The starting design was a 123-residue nanobody (VHH) set against a histone deacetylase from Actinomycetes, which it engaged mainly through CDR2 and CDR3. Every structure and binding effect described here was predicted by computation, not measured.

Target sequence: MASAGYVWYAAYGSNLFARRLDYYRRGGNPPGTPRTYPGFRDPTPPRASRPLTLPGTIYFAWESPVWTGGVAFYADRPEAEWPAGTAARGYLLTVQQFEDLLAQEMYRVPGTGPRLDLAELTRHGSTRLGDGRYETLLRVADAAGYPVLTITSPWQPETVRLSKPSPRYLAMLAAGLRESHAWCTAEILAYLAELPGVHGFWPREDLCTAIRNY

Starting nanobody: QVQLVESGGGMVQPGGSLRLSCAASGFTFSDYDMHWVRRAPGKGPEWVSTIDEDGDFKYYADSVKGRFTISRDNAKNTLYLQMNSLKPEDTALYYCAKNQGRNTPFRIKDLYWGQGTQVTVSS

Structure prediction before any mutation:
Amino acid sequence: MASAGYVWYAAYGSNLFARRLDYYRRGGNPPGTPRTYPGFRDPTPPRASRPLTLPGTIYFAWESPVWTGGVAFYADRPEAEWPAGTAARGYLLTVQQFEDLLAQEMYRVPGTGPRLDLAELTRHGSTRLGDGRYETLLRVADAAGYPVLTITSPWQPETVRLSKPSPRYLAMLAAGLRESHAWCTAEILAYLAELPGVHGFWPREDLCTAIRNY
Amino acid sequence: QVQLVESGGGMVQPGGSLRLSCAASGFTFSDYDMHWVRRAPGKGPEWVSTIDEDGDFKYYADSVKGRFTISRDNAKNTLYLQMNSLKPEDTALYYCAKNQGRNTPFRIKDLYWGQGTQVTVSS
């Protein structure tokens, strides 16, 4: 096993579902969206994948033109005031593949940057590539000699305007959680119901219906 | 049924070290992420560290990174916390904790907690 040149990408949103990651990897146009993804320069499948639990929490904010509503953002604040424990899926990618993922998140052409600075991530635990919604990198763990990285916003859940996720986005999260964690509907409901942007926005009965529809 | 019994606490001077242990029983230890949580005098609970079921992924609060090391021995059903370079602000009751269900998300309030072991750092 090569010890250099790989990272774990920890996905906690739509990329929990491997077919969603495949649009970043192989390129293409996801159904119901105007966006065409260019794909990785190296579209080889991830070397490995596995379920992960991250110590922070997710919240729902922003307004996605693709999903119509809030989408998930990771907060590295596992403090008592916020839920701790985020279900994620780790994908073992080359550094180049991860840079191409970042480029696509930043609406840039793969190969034109950004470049991953592992030394900064080791020293500071984070790197801010820009001010966009998915332009902050966090080093959340290490595993088998590779850093575990996730992509989030520079925002804080206490100060950002929370946004209700759409039923379609919730269904995508549910599909990803079933695939990656083998969770049943009850476990998915328990996970989502108390999250910022869902709690107080989604009655539990309606949430249950949204995650079961697919 | 589920039992989590912490030990290894005590009084140390600033800069000292302690190793906490947690003996687990009543469940399949190797199926669960395990946690250390602490409660300082007059404060609410604070998450300290998490280790996944295989011991491959280890997570730390910013306040303890580089000083504390979490580990587990699944053959002995035991969780550990090595605490180095201890500071007065590390004074707290330290708890071993597990998720209530396998592979479920956790909140500090929803974890199954042990009895705790006292760590006191003072000159």

Residues are numbered sequentially along each chain, not by an antibody scheme. In CDR2, Asp52 and Asp56 formed salt bridges with target Arg50, and Phe57 nestled among target Trp8, Arg50, Leu52, Ala143 and Val148. Binder Tyr59 hydrogen-bonded to the backbone of target Thr53 and lay against Leu54, Pro55 and Ala141. Framework Trp47 rested on target Pro55 and Pro78. In CDR3, the Asn103 backbone hydrogen-bonded to target Trp183, Pro105 met target Gly85, Trp183 and Tyr191, and Phe106 and Arg107 leaned on target Gly85 and Pro83, respectively.

Each candidate was built from and compared with the reference, meaning the best design up to that point. Mutations always refer to the binder.

## Candidate 1: position 107

The CDR3 mutation p.Arg107Asn was computed to be unfavorable. Arginine had rested against target Pro83, whereas the mutant could not be placed reliably on the target. A short, neutral asparagine may have lacked the reach or charge needed here. The starting design remained the reference.

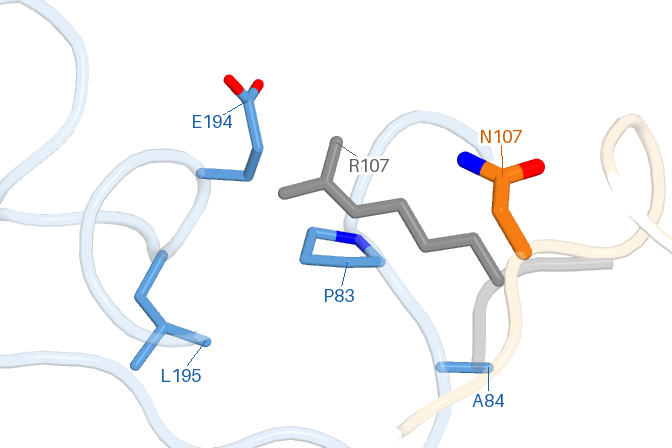
The p.Arg107Asn site, with the old side chain in gray, the new one in orange, and target Pro83, Ala84, Glu194 and Leu195 in blue. Here and below, any dashes link polar atoms that lie close in one sampled model; the text follows the consensus of the predictions, so the two can differ.

## Candidate 2: position 54

With p.Asp54Trp in CDR2, predicted binding was about the same. Aspartate had only grazed target Arg50, while tryptophan lay against it. Aromatic rings can pair well with arginine, but any gain may have been offset by losing a negative charge nearby. The mutation was not kept.

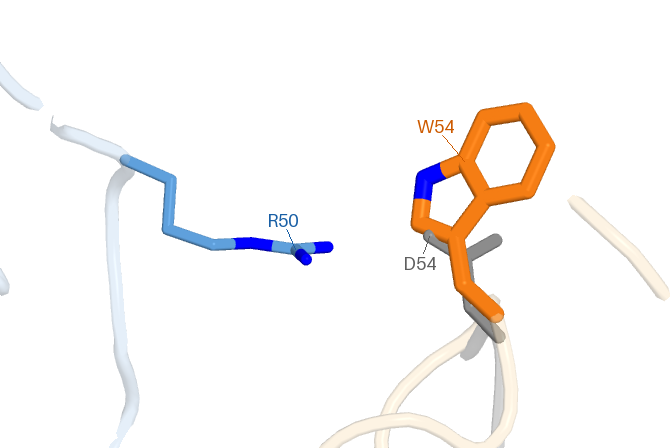
Mutation p.Asp54Trp beside target Arg50.

## Candidate 3: position 104

The CDR3 mutation p.Thr104Phe was computed to be roughly neutral. Threonine had brushed target Trp183 and Glu187, whereas the ring settled on target Thr53 and Gly85. Binder Trp47 gained contact with target Trp82, but binder Asn103 lost its hydrogen bond to Trp183. These changes may have canceled out, and the reference stood.

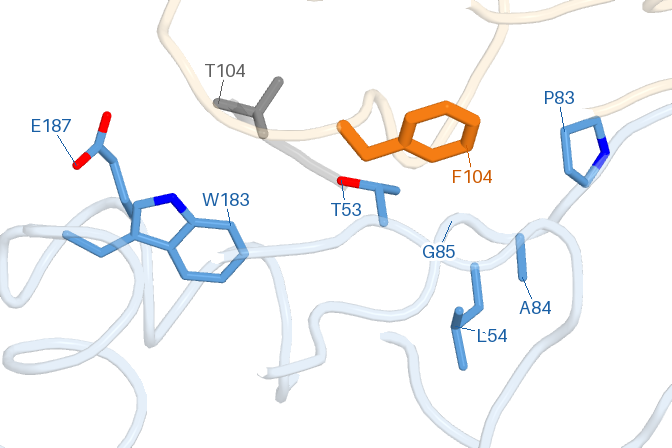
Mutation p.Thr104Phe with target residues including Thr53, Gly85, Trp183 and Glu187.

## Candidate 4: positions 103 and 107

A candidate combining p.Asn103Asp and p.Arg107Thr was predicted to bind worse and was dropped. The original residues had engaged target Trp183 and Pro83, respectively, and no dependable placement emerged for the mutant. Losing arginine was a plausible cause, given candidate 1, but the two mutations could not be separated.

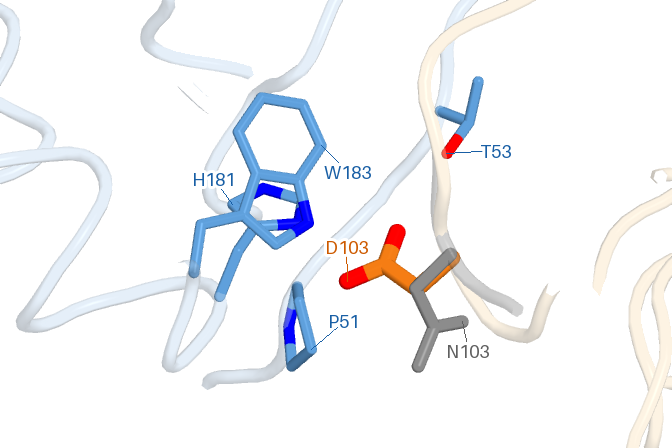
Mutation p.Asn103Asp with target Pro51, Thr53, His181 and Trp183.

## Candidate 5: position 104

Predicted binding hardly changed with p.Thr104Asn, so threonine stayed. Glancing contact with target Trp183 and Glu187 gave way to equally light contact with Glu187 alone. Exchanging small polar residues apparently mattered little at so loosely engaged a position.

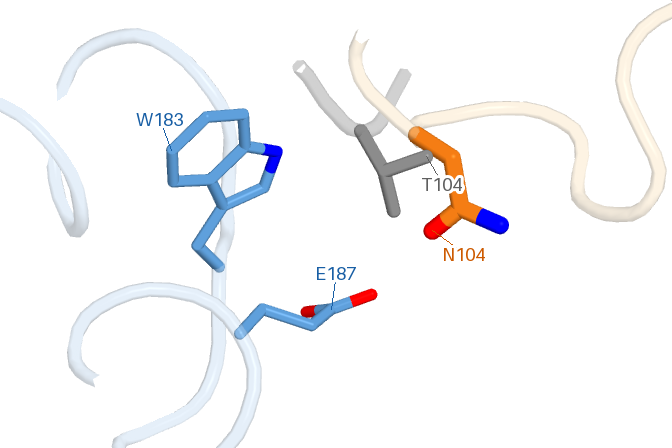
Mutation p.Thr104Asn near target Trp183 and Glu187.

## Candidate 6: positions 102 and 108

Together, p.Arg102Lys and p.Ile108Leu were computed to be favorable, and both entered the reference. Neither CDR3 position made sustained contact with the target before or after, so the contacts did not explain the result. These conservative exchanges may have acted through the shape of the loop.

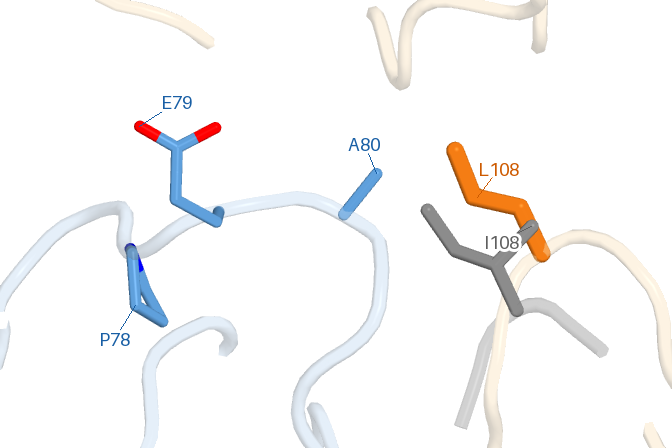
Mutation p.Ile108Leu with target Pro78, Glu79 and Ala80.

## Candidate 7: position 56

Predicted binding was stronger with p.Asp56Val in CDR2, which was carried forward. The salt bridge to target Arg50 was replaced by nonpolar contact with target Ala143, and binder Tyr59 lost its hydrogen bond to the target Thr53 backbone. Because binder Asp52 also paired with Arg50, a second acid may have been worth less than a hydrophobic side chain covering the alanine.

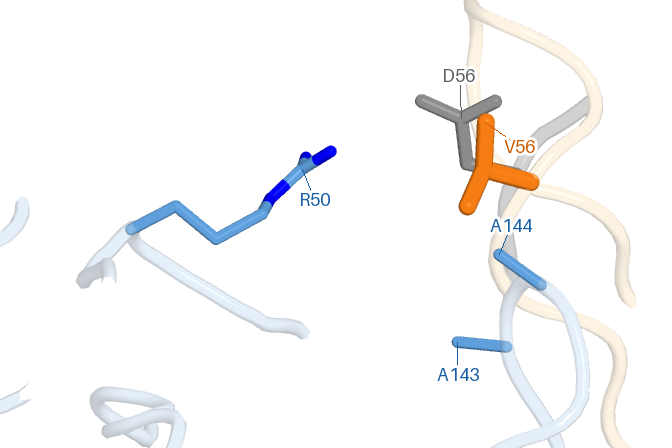
Mutation p.Asp56Val among target Arg50, Ala143 and Ala144.

## Candidate 8: position 106

The p.Phe106Tyr candidate was predicted to bind better and became the reference. Both rings lay against target Ala84 and Gly85, but the hydrogen bond between the backbones moved from Gly85 to Ala84. Binder Arg107 also gained a hydrogen bond to the backbone of target Glu81. The benefit may have come from reseating CDR3 along this target loop, as no bond from the added hydroxyl was evident.

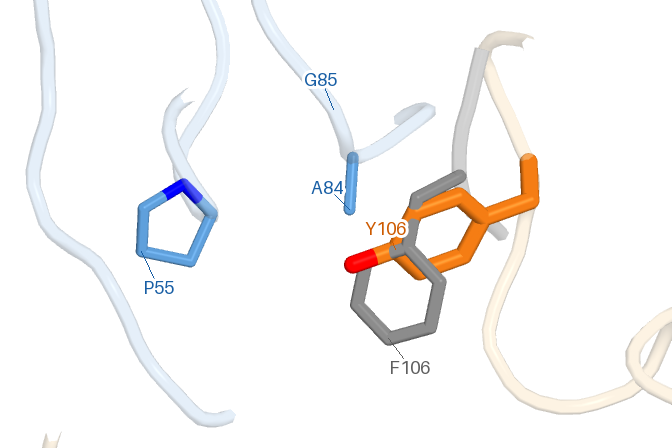
Mutation p.Phe106Tyr with target Pro55, Ala84 and Gly85.

## Candidate 9: position 108

The reversion p.Leu108Ile left predicted binding essentially unchanged, and leucine was retained. Either isomer merely skimmed target Pro78. This suggested that Lys102 had mattered more in candidate 6, although the reference had since changed elsewhere.

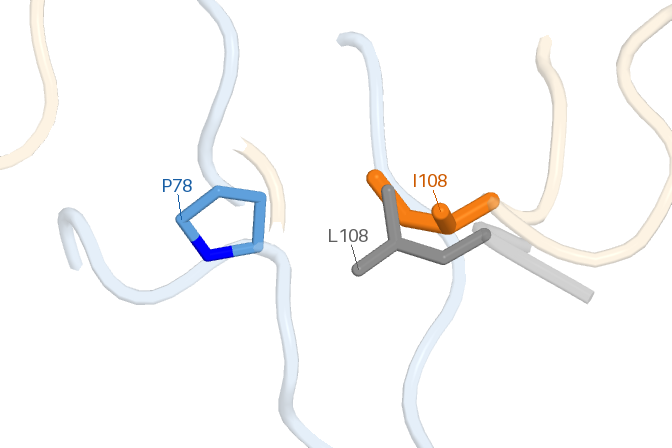
Mutation p.Leu108Ile beside target Pro78.

## Candidate 10: positions 57 and 103

Pairing p.Phe57Trp with p.Asn103Gln made predicted binding far weaker, and neither was kept. Phenylalanine had fitted among target Trp8, Arg50, Leu52, Ala143 and Val148, while asparagine by now only brushed target Thr53 and Trp183. The mutant had no credible bound arrangement. Crowding by the larger indole was a reasonable explanation, though glutamine could also have contributed.

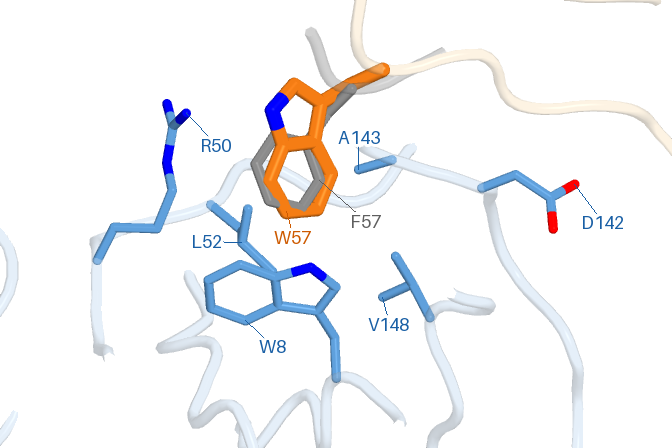
Mutation p.Phe57Trp among target Trp8, Arg50, Leu52, Asp142, Ala143 and Val148.

## Candidate 11: position 104

The p.Thr104Arg candidate was predicted to bind about as well as the reference and was not adopted. Threonine had no lasting target contact at this stage, whereas arginine reached target Glu187 and formed a salt bridge. The ion pair may have only repaid the cost of desolvating and ordering a flexible side chain.

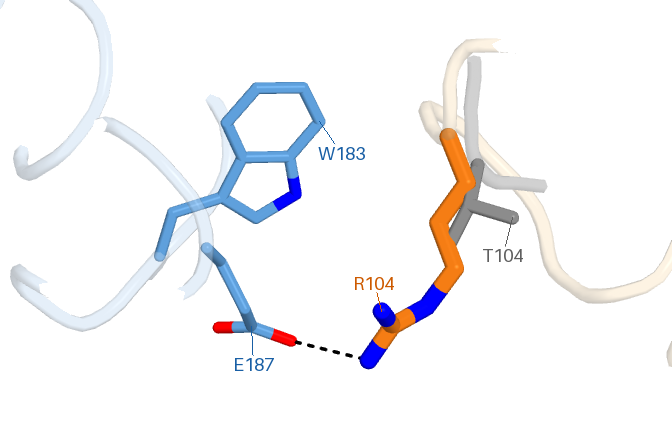
Mutation p.Thr104Arg with target Trp183 and Glu187.

## Candidate 12: position 33

In CDR1, p.Asp33Ser was computed to be unfavorable. A faint contact with target Thr53 disappeared, and the nanobody shifted. Binder Asn103 regained its backbone hydrogen bond to target Trp183, but binder Trp47 and Tyr106 no longer rested on target Pro78 and Ala84, respectively, and binder Arg107 lost its bond to target Glu81. Aspartate, which was retained, seemed to help orient the binder despite making little contact itself.

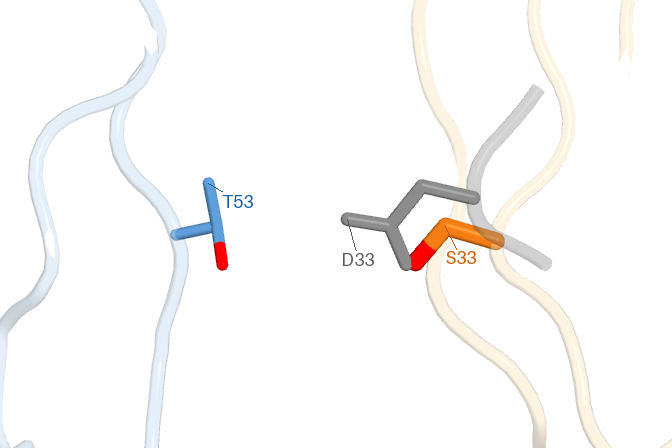
Mutation p.Asp33Ser near target Thr53.

## Candidate 13: position 56

Mutation p.Val56Ile made no appreciable difference to predicted binding, so valine stayed. Both branched, nonpolar side chains sat against target Ala143, and the extra carbon apparently added nothing useful.

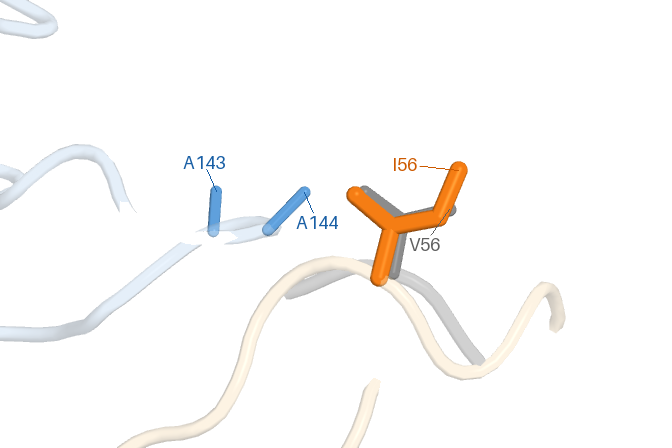
Mutation p.Val56Ile beside target Ala143 and Ala144.

## Candidate 14: positions 53 and 59

With p.Glu53Arg and p.Tyr59Ile, the nanobody was predicted to bind far worse, and the reference stood. Glutamate had lightly touched target Arg50, and tyrosine had covered target Leu54, Pro55 and Ala141. The mutant could not be positioned with confidence. Repulsion between the arginines, loss of the broad aromatic ring, or both could have been responsible.

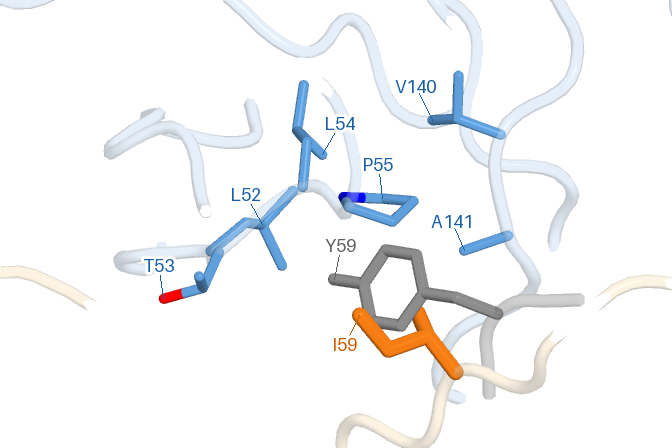
Mutation p.Tyr59Ile with target Leu52, Thr53, Leu54, Pro55, Val140 and Ala141.

## Candidate 15: positions 59 and 106

The combination of p.Tyr59Phe and p.Tyr106Phe was computed to be highly unfavorable and was set aside. Phe59 kept the tyrosine's neighbors and added target Thr53 and Val140, but Phe106 left target Ala84 and Gly85 for Trp82 and Pro83 as the nanobody shifted. Binder Val37 and Trp47 gained contact with target Trp82 and Pro83, respectively. Binder Arg107 traded target Glu81 and Pro83 for a hydrogen bond to the Ala190 backbone, and binder Lys58 lost its backbone pairing with target Asp142.

The new contacts evidently did not compensate. Reverting position 106 alone would simply have restored candidate 7, so the large drop suggested a further cost from Phe59, alone or in combination.

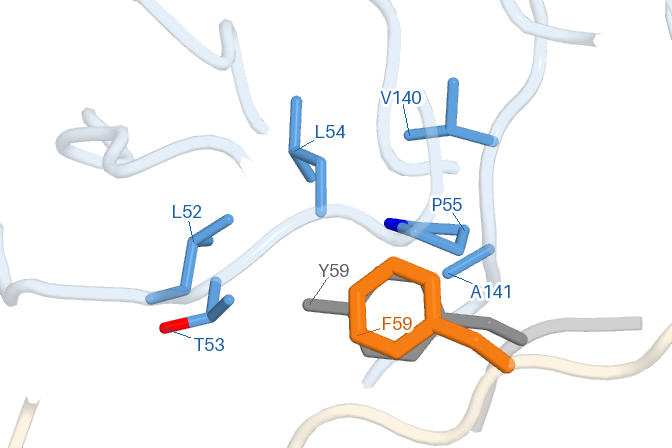
Mutation p.Tyr59Phe with target Leu52, Thr53, Leu54, Pro55, Val140 and Ala141.

## The final design and the target's preferences

Candidate 8 was the best overall. It carried p.Asp56Val, p.Arg102Lys, p.Phe106Tyr and p.Ile108Leu and was predicted to bind far better than the start, with moderate confidence in the modelled interface.

Final nanobody: QVQLVESGGGMVQPGGSLRLSCAASGFTFSDYDMHWVRRAPGKGPEWVSTIDEDGVFKYYADSVKGRFTISRDNAKNTLYLQMNSLKPEDTALYYCAKNQGKNTPYRLKDLYWGQGTQVTVSS

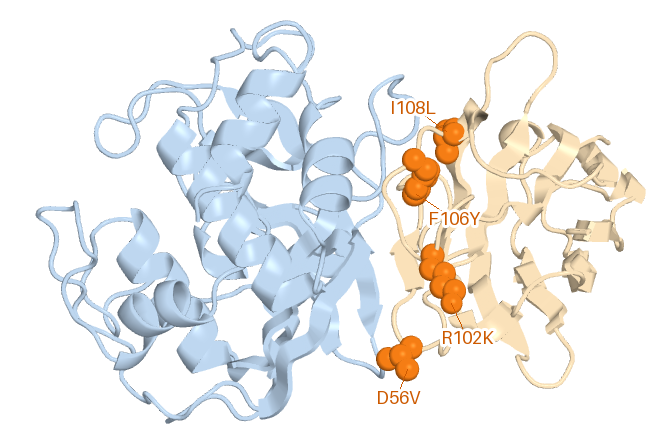
The whole final complex, with the target in pale blue, the binder in pale orange and the side chains that differ from the start as orange spheres.

In CDR2, the predictions favored a largely nonpolar face against the target's strands and adjoining loops. That meant valine or isoleucine at 56 against target Ala143, phenylalanine at 57 in the patch around target Leu52, and tyrosine at 59 over target Leu54, Pro55 and Ala141. Polar support came from Asp52 pairing with target Arg50 and from the Lys58 backbone bonding to that of target Asp142. In the framework, Trp47 covered target Pro55 and Pro78, and Lys65 bonded to the backbone of target Arg139.

In CDR3, the predictions favored tyrosine at 106 along target Ala84 and Gly85, and arginine at 107, which reached target Glu81 and Pro83 and formed a salt bridge with Glu194. Pro105 rested on target Tyr191. Binder Asp33, and probably Lys102, were preferred despite little or no direct contact, while positions 54, 104 and 108 tolerated the residues tried. Binder Glu46 and Asp62 remained near the like charges of target Glu79 and Asp76, and neither was varied.

The predictions argued against a short polar residue at 107 or serine at 33, and most strongly against the paired mutations that replaced Phe57 or Tyr59. They favored keeping those aromatic residues and the seating of CDR3 intact over simply adding contacts.